# An antibody Fv against the co-chaperonin GroES

The target is GroES from Candidatus Zambryskibacteria, a co-chaperonin that assists protein folding. The binding site spans several strands, neighbouring loops and a short helix, mixing nonpolar and charged side chains.

Target sequence: MKKIIPIGERVLVRPFTEEDLKSKKASSGIILPDSVSKEKSAQGKVLSVGETKKVKVGDTVVFSKYSYDEIEMDGEELYLIKEENILAIIK

Starting design: VH: QVQLQQPGAELVKPGASVKLSCKASGYTSTYGEFHWVKQRPGHGLEWIGEISLAYGSTNYNEKIQKKATLTADKSSSTAFMQLSSLTSEDSAVYYCARQKGFGFFDVWGAGTTVTVSS VL: DILLTQSPAILSVSPGERVSFSCRASQSEILLLHWYQQRTNGSPRLLIKYATELQSGIPSRFSGSGSGTDFTLSINSVESEDIANYYCQQGLGRQLTFGSGTKLEIK

Computed backbone of the complex, before any changes:
Amino acid sequence: MKKIIPIGERVLVRPFTEEDLKSKKASSGIILPDSVSKEKSAQGKVLSVGETKKVKVGDTVVFSKYSYDEIEMDGEELYLIKEENILAIIK
Amino acid sequence: QVQLQQPGAELVKPGASVKLSCKASGYTSTYGEFHWVKQRPGHGLEWIGEISLAYGSTNYNEKIQKKATLTADKSSSTAFMQLSSLTSEDSAVYYCARQKGFGFFDVWGAGTTVTVSS
Amino acid sequence: DILLTQSPAILSVSPGERVSFSCRASQSEILLLHWYQQRTNGSPRLLIKYATELQSGIPSRFSGSGSGTDFTLSINSVESEDIANYYCQQGLGRQLTFGSGTKLEIK
Repeated sequence: MKKIIPIGERVLVRPFTEEDLKSKKASSGIILPDSVSKEKSAQGKVLSVGETKKVKVGDTVVFSKYSYDEIEMDGEELYLIKEENILAIIK
Repeated sequence: QVQLQQPGAELVKPGASVKLSCKASGYTSTYGEFHWVKQRPGHGLEWIGEISLAYGSTNYNEKIQKKATLTADKSSSTAFMQLSSLTSEDSAVYYCARQKGFGFFDVWGAGTTVTVSS
Repeated sequence: DILLTQSPAILSVSPGERVSFSCRASQSEILLLHWYQQRTNGSPRLLIKYATELQSGIPSRFSGSGSGTDFTLSINSVESEDIANYYCQQGLGRQLTFGSGTKLEIK
């Protein structure tokens, strides 16, 4: 089985679906500023990290939909994102 | 359709270790997270930690003394939890569960009852 | 580090009555709260996700509400099969937490 090992300050993220994001907004979760919402942010769970400073495995992160590389592995869509392009960690 | 299979019971002596298994069937994703939850008799649910089945990446409950080491075998779709240096405080039912969405558990195993007896 | 306190520890009601379960968070920050039912000798079962969204296959007599620090699970007409322990759980961040639990008894 192939494995993606993030290099440098990158993280491997499993993105949440649009349906999950809609459900989260309805429940009261995280409200992004309007300026971020204009670019349509995404969220996901961190599966693996390289040499990151703040982001850890298991974190939920918010990032811009223009700031990641898509990788398809075993029929699963994963995102590879530089830590500097992560907008927020949801604690 | 997705099911998590756990052995029913384990009897162990104080100071020993035990390795619990959680085998997923009907599961098509290799990148999901499996969680372990402890429940002592007459007590509530305590989150132990999680593991990514595909990567073996782990995240443990930072507020409890570490007793567990989580591992996974992707080829058999099985997650493992080894409990070490067992005491009577470790006698409990241990559940595995699958995470979906933002941190909810939609599939649970039947649990393994661990009894630590002298 | 979010502590979830459920009150009361035991609810005792008559069949057909409405019952409400309280879950209070120690922090008002971002909370994605879920609810579970656990019958005697059974595994937990997901009832409500994201505070208000009913899980597929769960009877419509169950509902969830609340936000911030105060969350409520309700059964609008309790049935005998609802005898169980009920747990809330927060699912955001790296450290997941279960509430203390409330036992439902039928008079």

Numbering is sequential along each chain. Binder residues are labelled VH or VL, and all others belong to the target. Every structure and outcome here is computed, with no assay behind it. Each variant is built on, and compared with, the working design, the best so far.

## The heavy-chain loops and their light-chain neighbours

The first variant changes VH glycine 101 to methionine and VL leucine 92 to phenylalanine. Predicted affinity falls sharply. VH Gly101 grazes Phe16 and Asp20, and VL Leu92 rests against Thr60 and Ile90. The added bulk may crowd the interface, but the variant cannot be placed reliably, so the cause is uncertain.

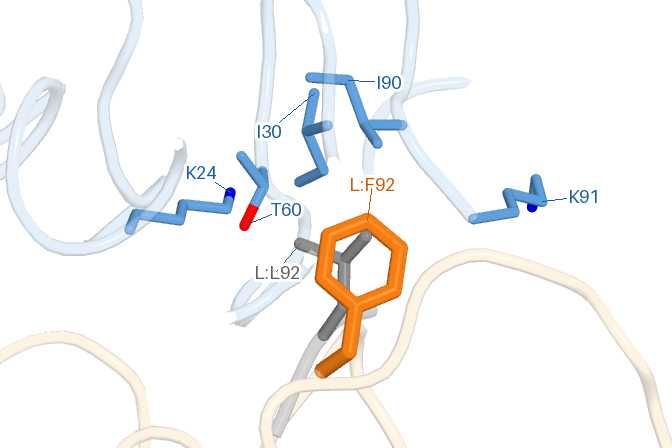
VL leucine 92 to phenylalanine near Thr60 and Ile90, with the old side chain gray, the new one orange and target residues blue. Only one of the repeated predictions is pictured each time, with dashes for its possible hydrogen bonds; some don't hold up in repeat predictions, and the text doesn't count them.

Changing VH tyrosine 31 to isoleucine and VH tyrosine 55 to phenylalanine strengthens the predicted association. VH Ile31 gives up a hydrogen bond to Asp74 but stays against Met73, Glu76 and Leu78. VH Phe55 keeps Leu12 and Leu47 while trading Lys3 and Ile4 for Met73 and Leu78. This largely nonpolar patch plausibly suits side chains without hydroxyls. Both edits enter the working design.

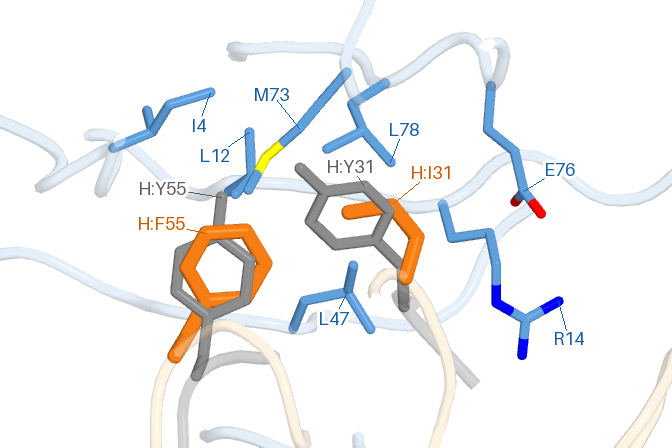
VH tyrosine 31 to isoleucine and tyrosine 55 to phenylalanine, with Leu12, Leu47, Met73 and Leu78.

The variant with VH glutamate 50 to asparagine and VL tyrosine 50 to aspartate is predicted to be strongly affinity-lowering. No dependable binding arrangement emerges. VH Glu50 forms a salt bridge with Lys45, which asparagine cannot, and VL Tyr50 hydrogen-bonds to Asp20, which aspartate would likely repel. Either could be responsible.

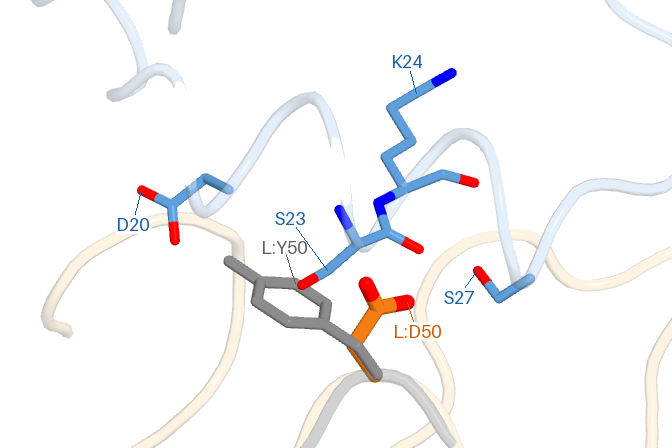
VL tyrosine 50 to aspartate, laid onto the earlier design's pose, near Asp20 and Ser23.

## The Leu47 strand and the surface around Thr60

VH serine 57 to threonine with VL glycine 93 to threonine makes the modelled interaction stronger. VH Thr57 preserves the hydrogen bond to the Leu47 backbone and the contact with Val57, and also reaches Ser48. VL Thr93 meets Lys91, where glycine offered little, and VL Leu92 gains a backbone hydrogen bond to Thr60. The threonines appear to add packing without sacrificing polar contacts, and both are carried forward.

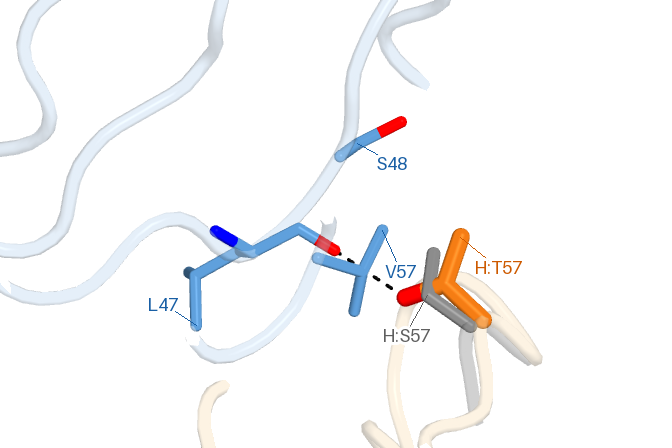
VH serine 57 to threonine beside Leu47, Ser48 and Val57.

According to the prediction, VH threonine 57 to asparagine with VL threonine 93 to serine greatly decreases binding. VH Asn57 loses the bond to Leu47 and only brushes the strand, while VL Ser93 lets go of Lys91. The bond from VL Leu92 to Thr60 also disappears, suggesting that the threonine pair helps seat both chains.

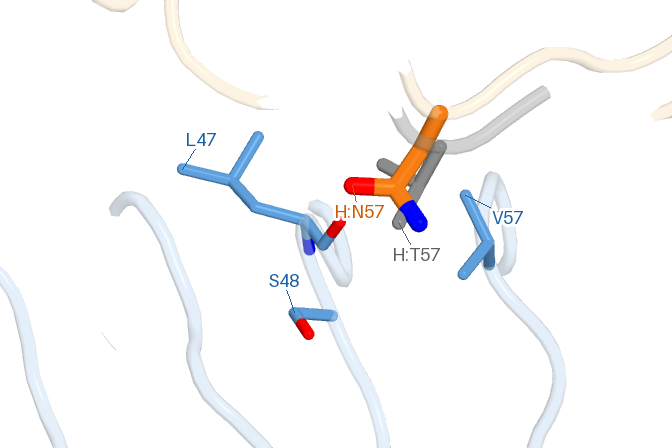
VH threonine 57 to asparagine beside Leu47, Ser48 and Val57.

The variant with VH phenylalanine 102 to leucine and VL leucine 92 to phenylalanine shows essentially unchanged predicted binding. VH Leu102 retains Phe16 and Asp20 but releases Leu21, Lys24 and Thr60. VL Phe92 exchanges Lys24 for Phe16 and Ile31, perhaps compensating. Neither edit is kept.

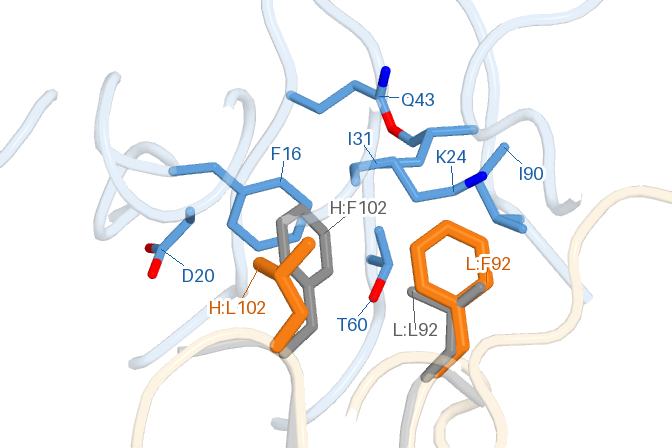
VH phenylalanine 102 to leucine and VL leucine 92 to phenylalanine, with Phe16, Asp20, Ile31 and Thr60.

For VL leucine 92 to phenylalanine with VL arginine 94 to lysine, predicted affinity drops steeply. VL Arg94 lies along Lys56, Gly58 and Asp59 and hydrogen-bonds to the Val57 backbone, whereas lysine touches only Gly58. VL Phe92 holds only Ile90. Since the previous variant tolerates that phenylalanine, suspicion falls on losing arginine's broad guanidinium group, although the edit is not isolated.

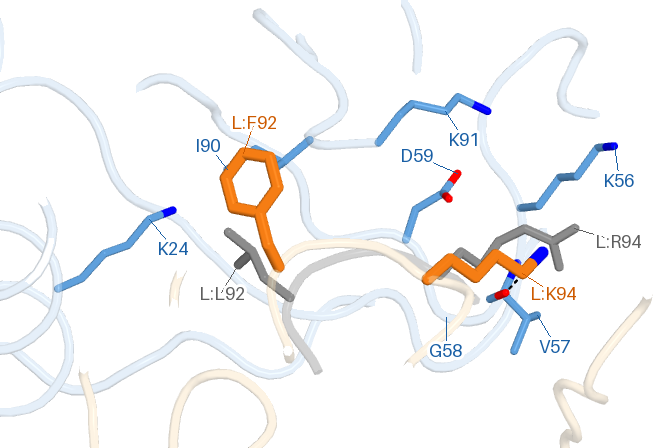
VL arginine 94 to lysine and leucine 92 to phenylalanine, with Val57, Gly58, Asp59 and Ile90.

VH asparagine 59 to arginine with VH phenylalanine 102 to tyrosine greatly weakens the modelled association. VH Tyr102 keeps the ring's contacts and adds a hydrogen bond to Gln43. VH Arg59, replacing a residue that only skims Val57 and Gly58, brings positive charge close to Lys45, and VL Arg94 loses its bond to Val57. Charge repulsion is a plausible cause.

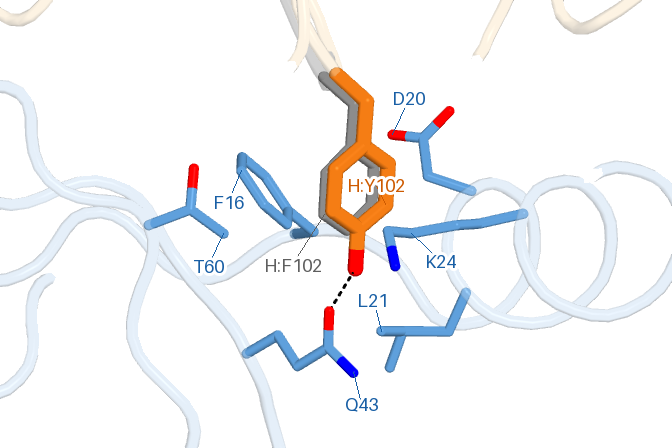
VH phenylalanine 102 to tyrosine among Phe16, Asp20, Gln43 and Thr60.

The variant with VL isoleucine 30 to leucine and VL leucine 92 to isoleucine is predicted to be affinity-preserving. VL Leu30 keeps the target's Ile30 and adds Ile90, while VL Ile92 loses Lys24 but holds Thr60 and Ile90. These nonpolar contacts seem tolerant of altered branching. The working design stands.

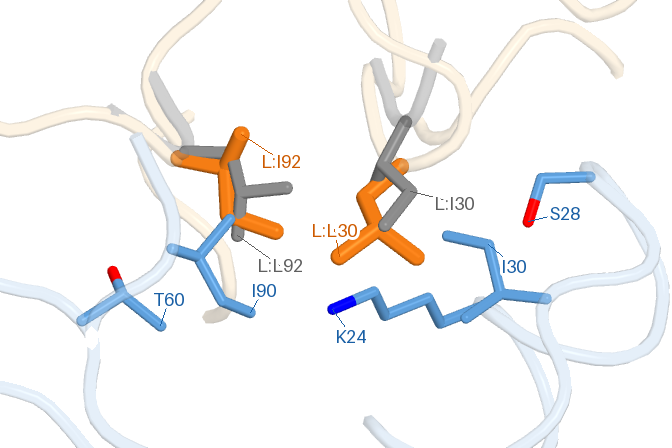
VL isoleucine 30 to leucine and leucine 92 to isoleucine, with the target's Ile30, Thr60 and Ile90.

## Arg14, the helix and the periphery

VH glutamate 33 to glutamine with VH threonine 57 to serine makes the predicted interaction weaker. VH Gln33 still lies against Lys45 and Leu47 but, being neutral, forfeits the salt bridge to Arg14. VH Ser57 keeps its bond to Leu47 and loses Ser48. Both losses may contribute.

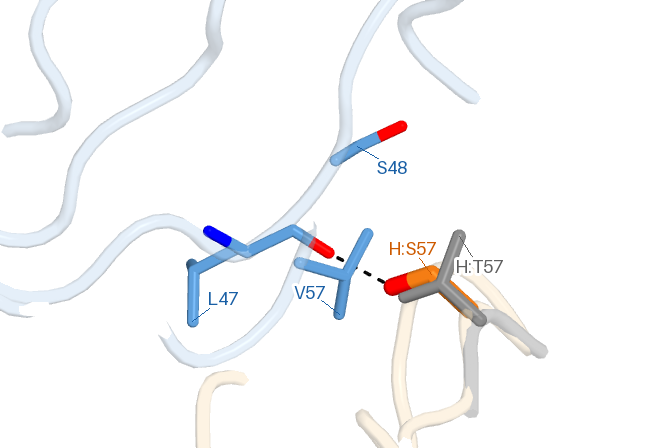
VH threonine 57 to serine beside Leu47, Ser48 and Val57.

In the model, VL tyrosine 50 to lysine with VL glutamate 53 to asparagine leaves binding about the same. VL Lys50 replaces tyrosine's contacts with Asp20, Ser23 and Ser27 by backbone hydrogen bonding at Glu19 and Asp20. VL Asn53 loses the bond to Ser23. This acidic stretch seems to accept different hydrogen-bond donors, but neither edit is adopted.

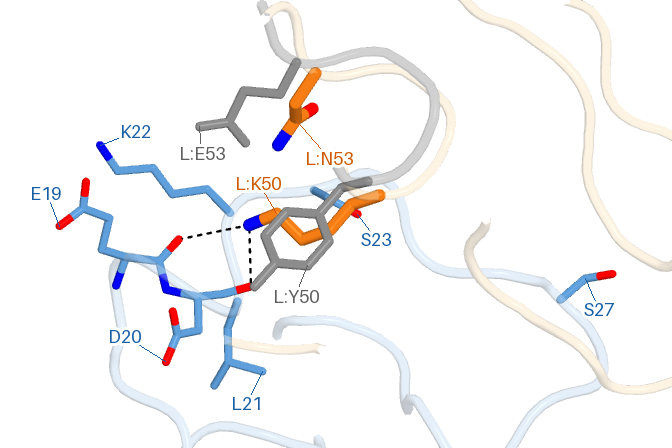
VL tyrosine 50 to lysine and glutamate 53 to asparagine, with Glu19, Asp20 and Ser23.

The variant with VH glycine 101 to serine and VL isoleucine 30 to valine shows similar predicted binding. VH Ser101 gains a hydrogen bond to Asp20, while the shorter VL Val30 loses the target's Ile30. The effects may cancel, and neither edit is retained.

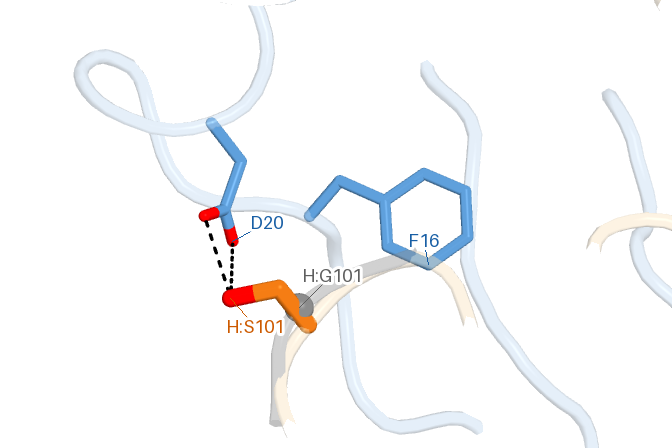
VH glycine 101 to serine near Phe16 and Asp20.

With VH glutamate 33 to leucine and VL leucine 32 to phenylalanine, predicted affinity falls. Like glutamine, VH Leu33 keeps Lys45 and Leu47 without pairing with Arg14, which again suggests that the charge matters. VL Phe32 also moves from Lys24 and Ser28 to the target's Ile31, so the loss may be shared.

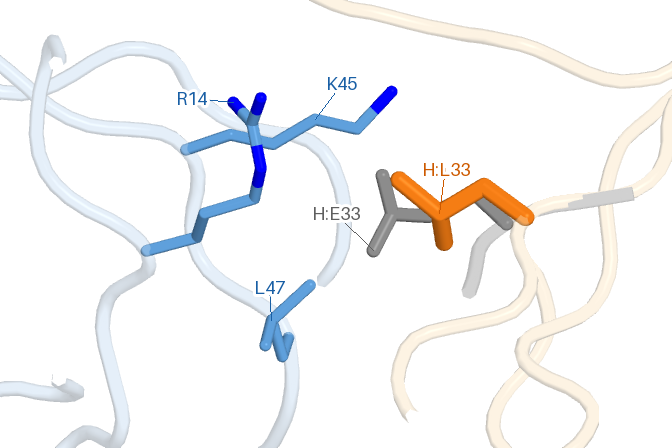
VH glutamate 33 to leucine near Arg14, Lys45 and Leu47.

VH serine 29 to isoleucine with VH threonine 58 to arginine weakens the computed association. VH Ile29 loses serine's contact with Glu76, and position 58 scarcely reaches Val57 with either side chain. These small changes do not clearly explain the decline.

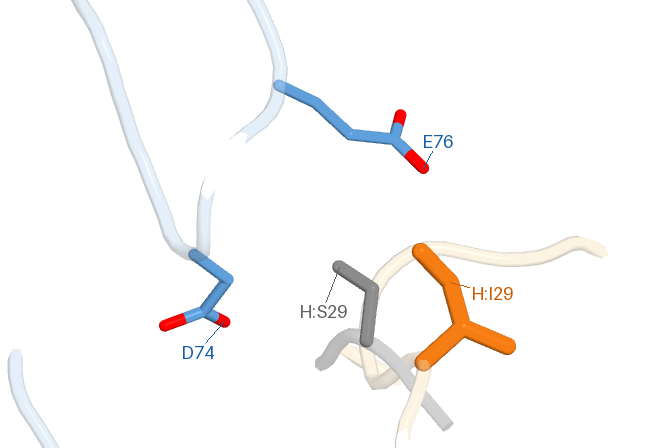
VH serine 29 to isoleucine near Asp74 and Glu76.

## Around Met73 and Phe16

The variant with VH alanine 54 to phenylalanine and VH phenylalanine 102 to isoleucine is predicted to be affinity-enhancing. VH Phe54 settles against Met1 and Met73, where alanine makes no lasting contact, and flexible methionines suit an aromatic ring. VH Ile102 retains only Phe16 and Asp20. Salt bridges also appear from VH Glu33 to Lys45 and VL Arg94 to Asp59, but these occur in variants that do not improve. The new nonpolar packing may help, though the edits cannot be separated. Both join the working design.

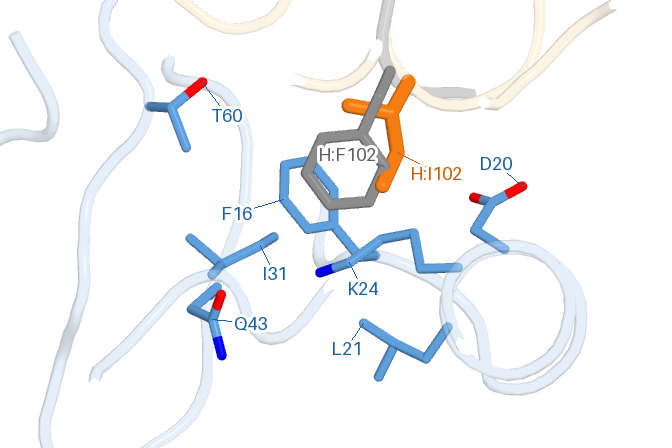
VH phenylalanine 102 to isoleucine, with Phe16, Asp20, Leu21 and Lys24.

VH serine 29 to alanine with VH phenylalanine 54 to isoleucine makes the predicted interaction neither stronger nor weaker. VH Ala29 loses a hydrogen bond to Glu76, and VH Ile54 keeps Met73 without Met1, while VH Lys74 gains a salt bridge to Asp74. The ring thus appears replaceable, but the working design stands.

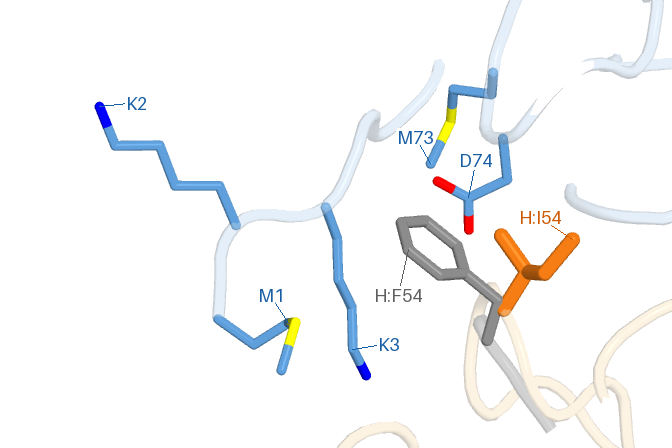
VH phenylalanine 54 to isoleucine near Met1 and Met73.

According to the model, VH isoleucine 102 to phenylalanine with VL leucine 32 to phenylalanine greatly decreases binding. VH position 102 still meets Phe16 and Asp20, and VL position 32 still meets Lys24, so contacts do not explain the loss. Two rings may crowd this region.

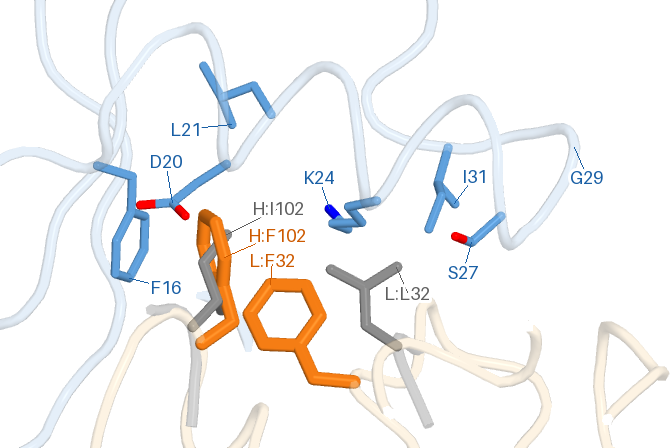
VH isoleucine 102 to phenylalanine and VL leucine 32 to phenylalanine, with Phe16, Asp20 and Lys24.

## What the target wants from a binder

The best design carries VH Ile31, Phe54, Phe55, Thr57 and Ile102 with VL Thr93. Its interface is confidently modelled, and it is predicted to bind far better than the starting design.

Final design: VH: QVQLQQPGAELVKPGASVKLSCKASGYTSTIGEFHWVKQRPGHGLEWIGEISLFFGTTNYNEKIQKKATLTADKSSSTAFMQLSSLTSEDSAVYYCARQKGIGFFDVWGAGTTVTVSS VL: DILLTQSPAILSVSPGERVSFSCRASQSEILLLHWYQQRTNGSPRLLIKYATELQSGIPSRFSGSGSGTDFTLSINSVESEDIANYYCQQGLTRQLTFGSGTKLEIK

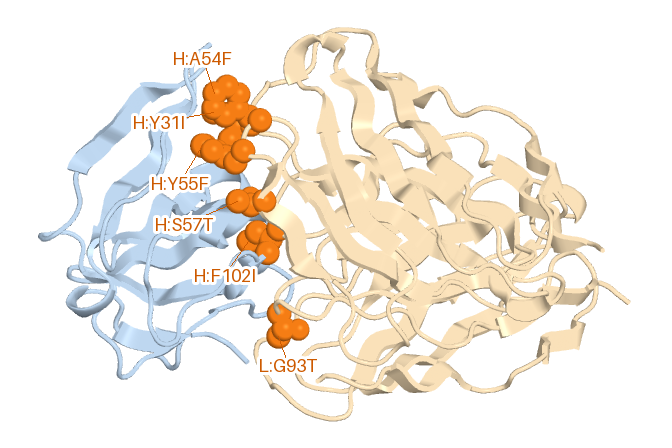
The final complex, with the target pale blue, the binder pale orange and side chains that differ from the start as orange spheres.

Because every variant pairs two edits, single-position preferences are inferences. The predictions favor nonpolar side chains at VH 31, 54 and 55 over the patch around Met73, and aliphatic ones at VH 102 and VL 92 near Phe16 and Ile90. They favor glutamates at VH 33 and 50 facing Arg14 and Lys45, threonines at VH 57 and VL 93, arginine at VL 94 along Val57 to Asp59, and a hydrogen-bond donor at VL 50 near Asp20.

They argue against neutralizing those glutamates or placing like charges beside Lys45 or Asp20. Methionine at VH 101, asparagine at VH 57, phenylalanine at VL 32, lysine at VL 94, and VH Ile29 paired with VH Arg58 appear only in variants with poorer predicted binding.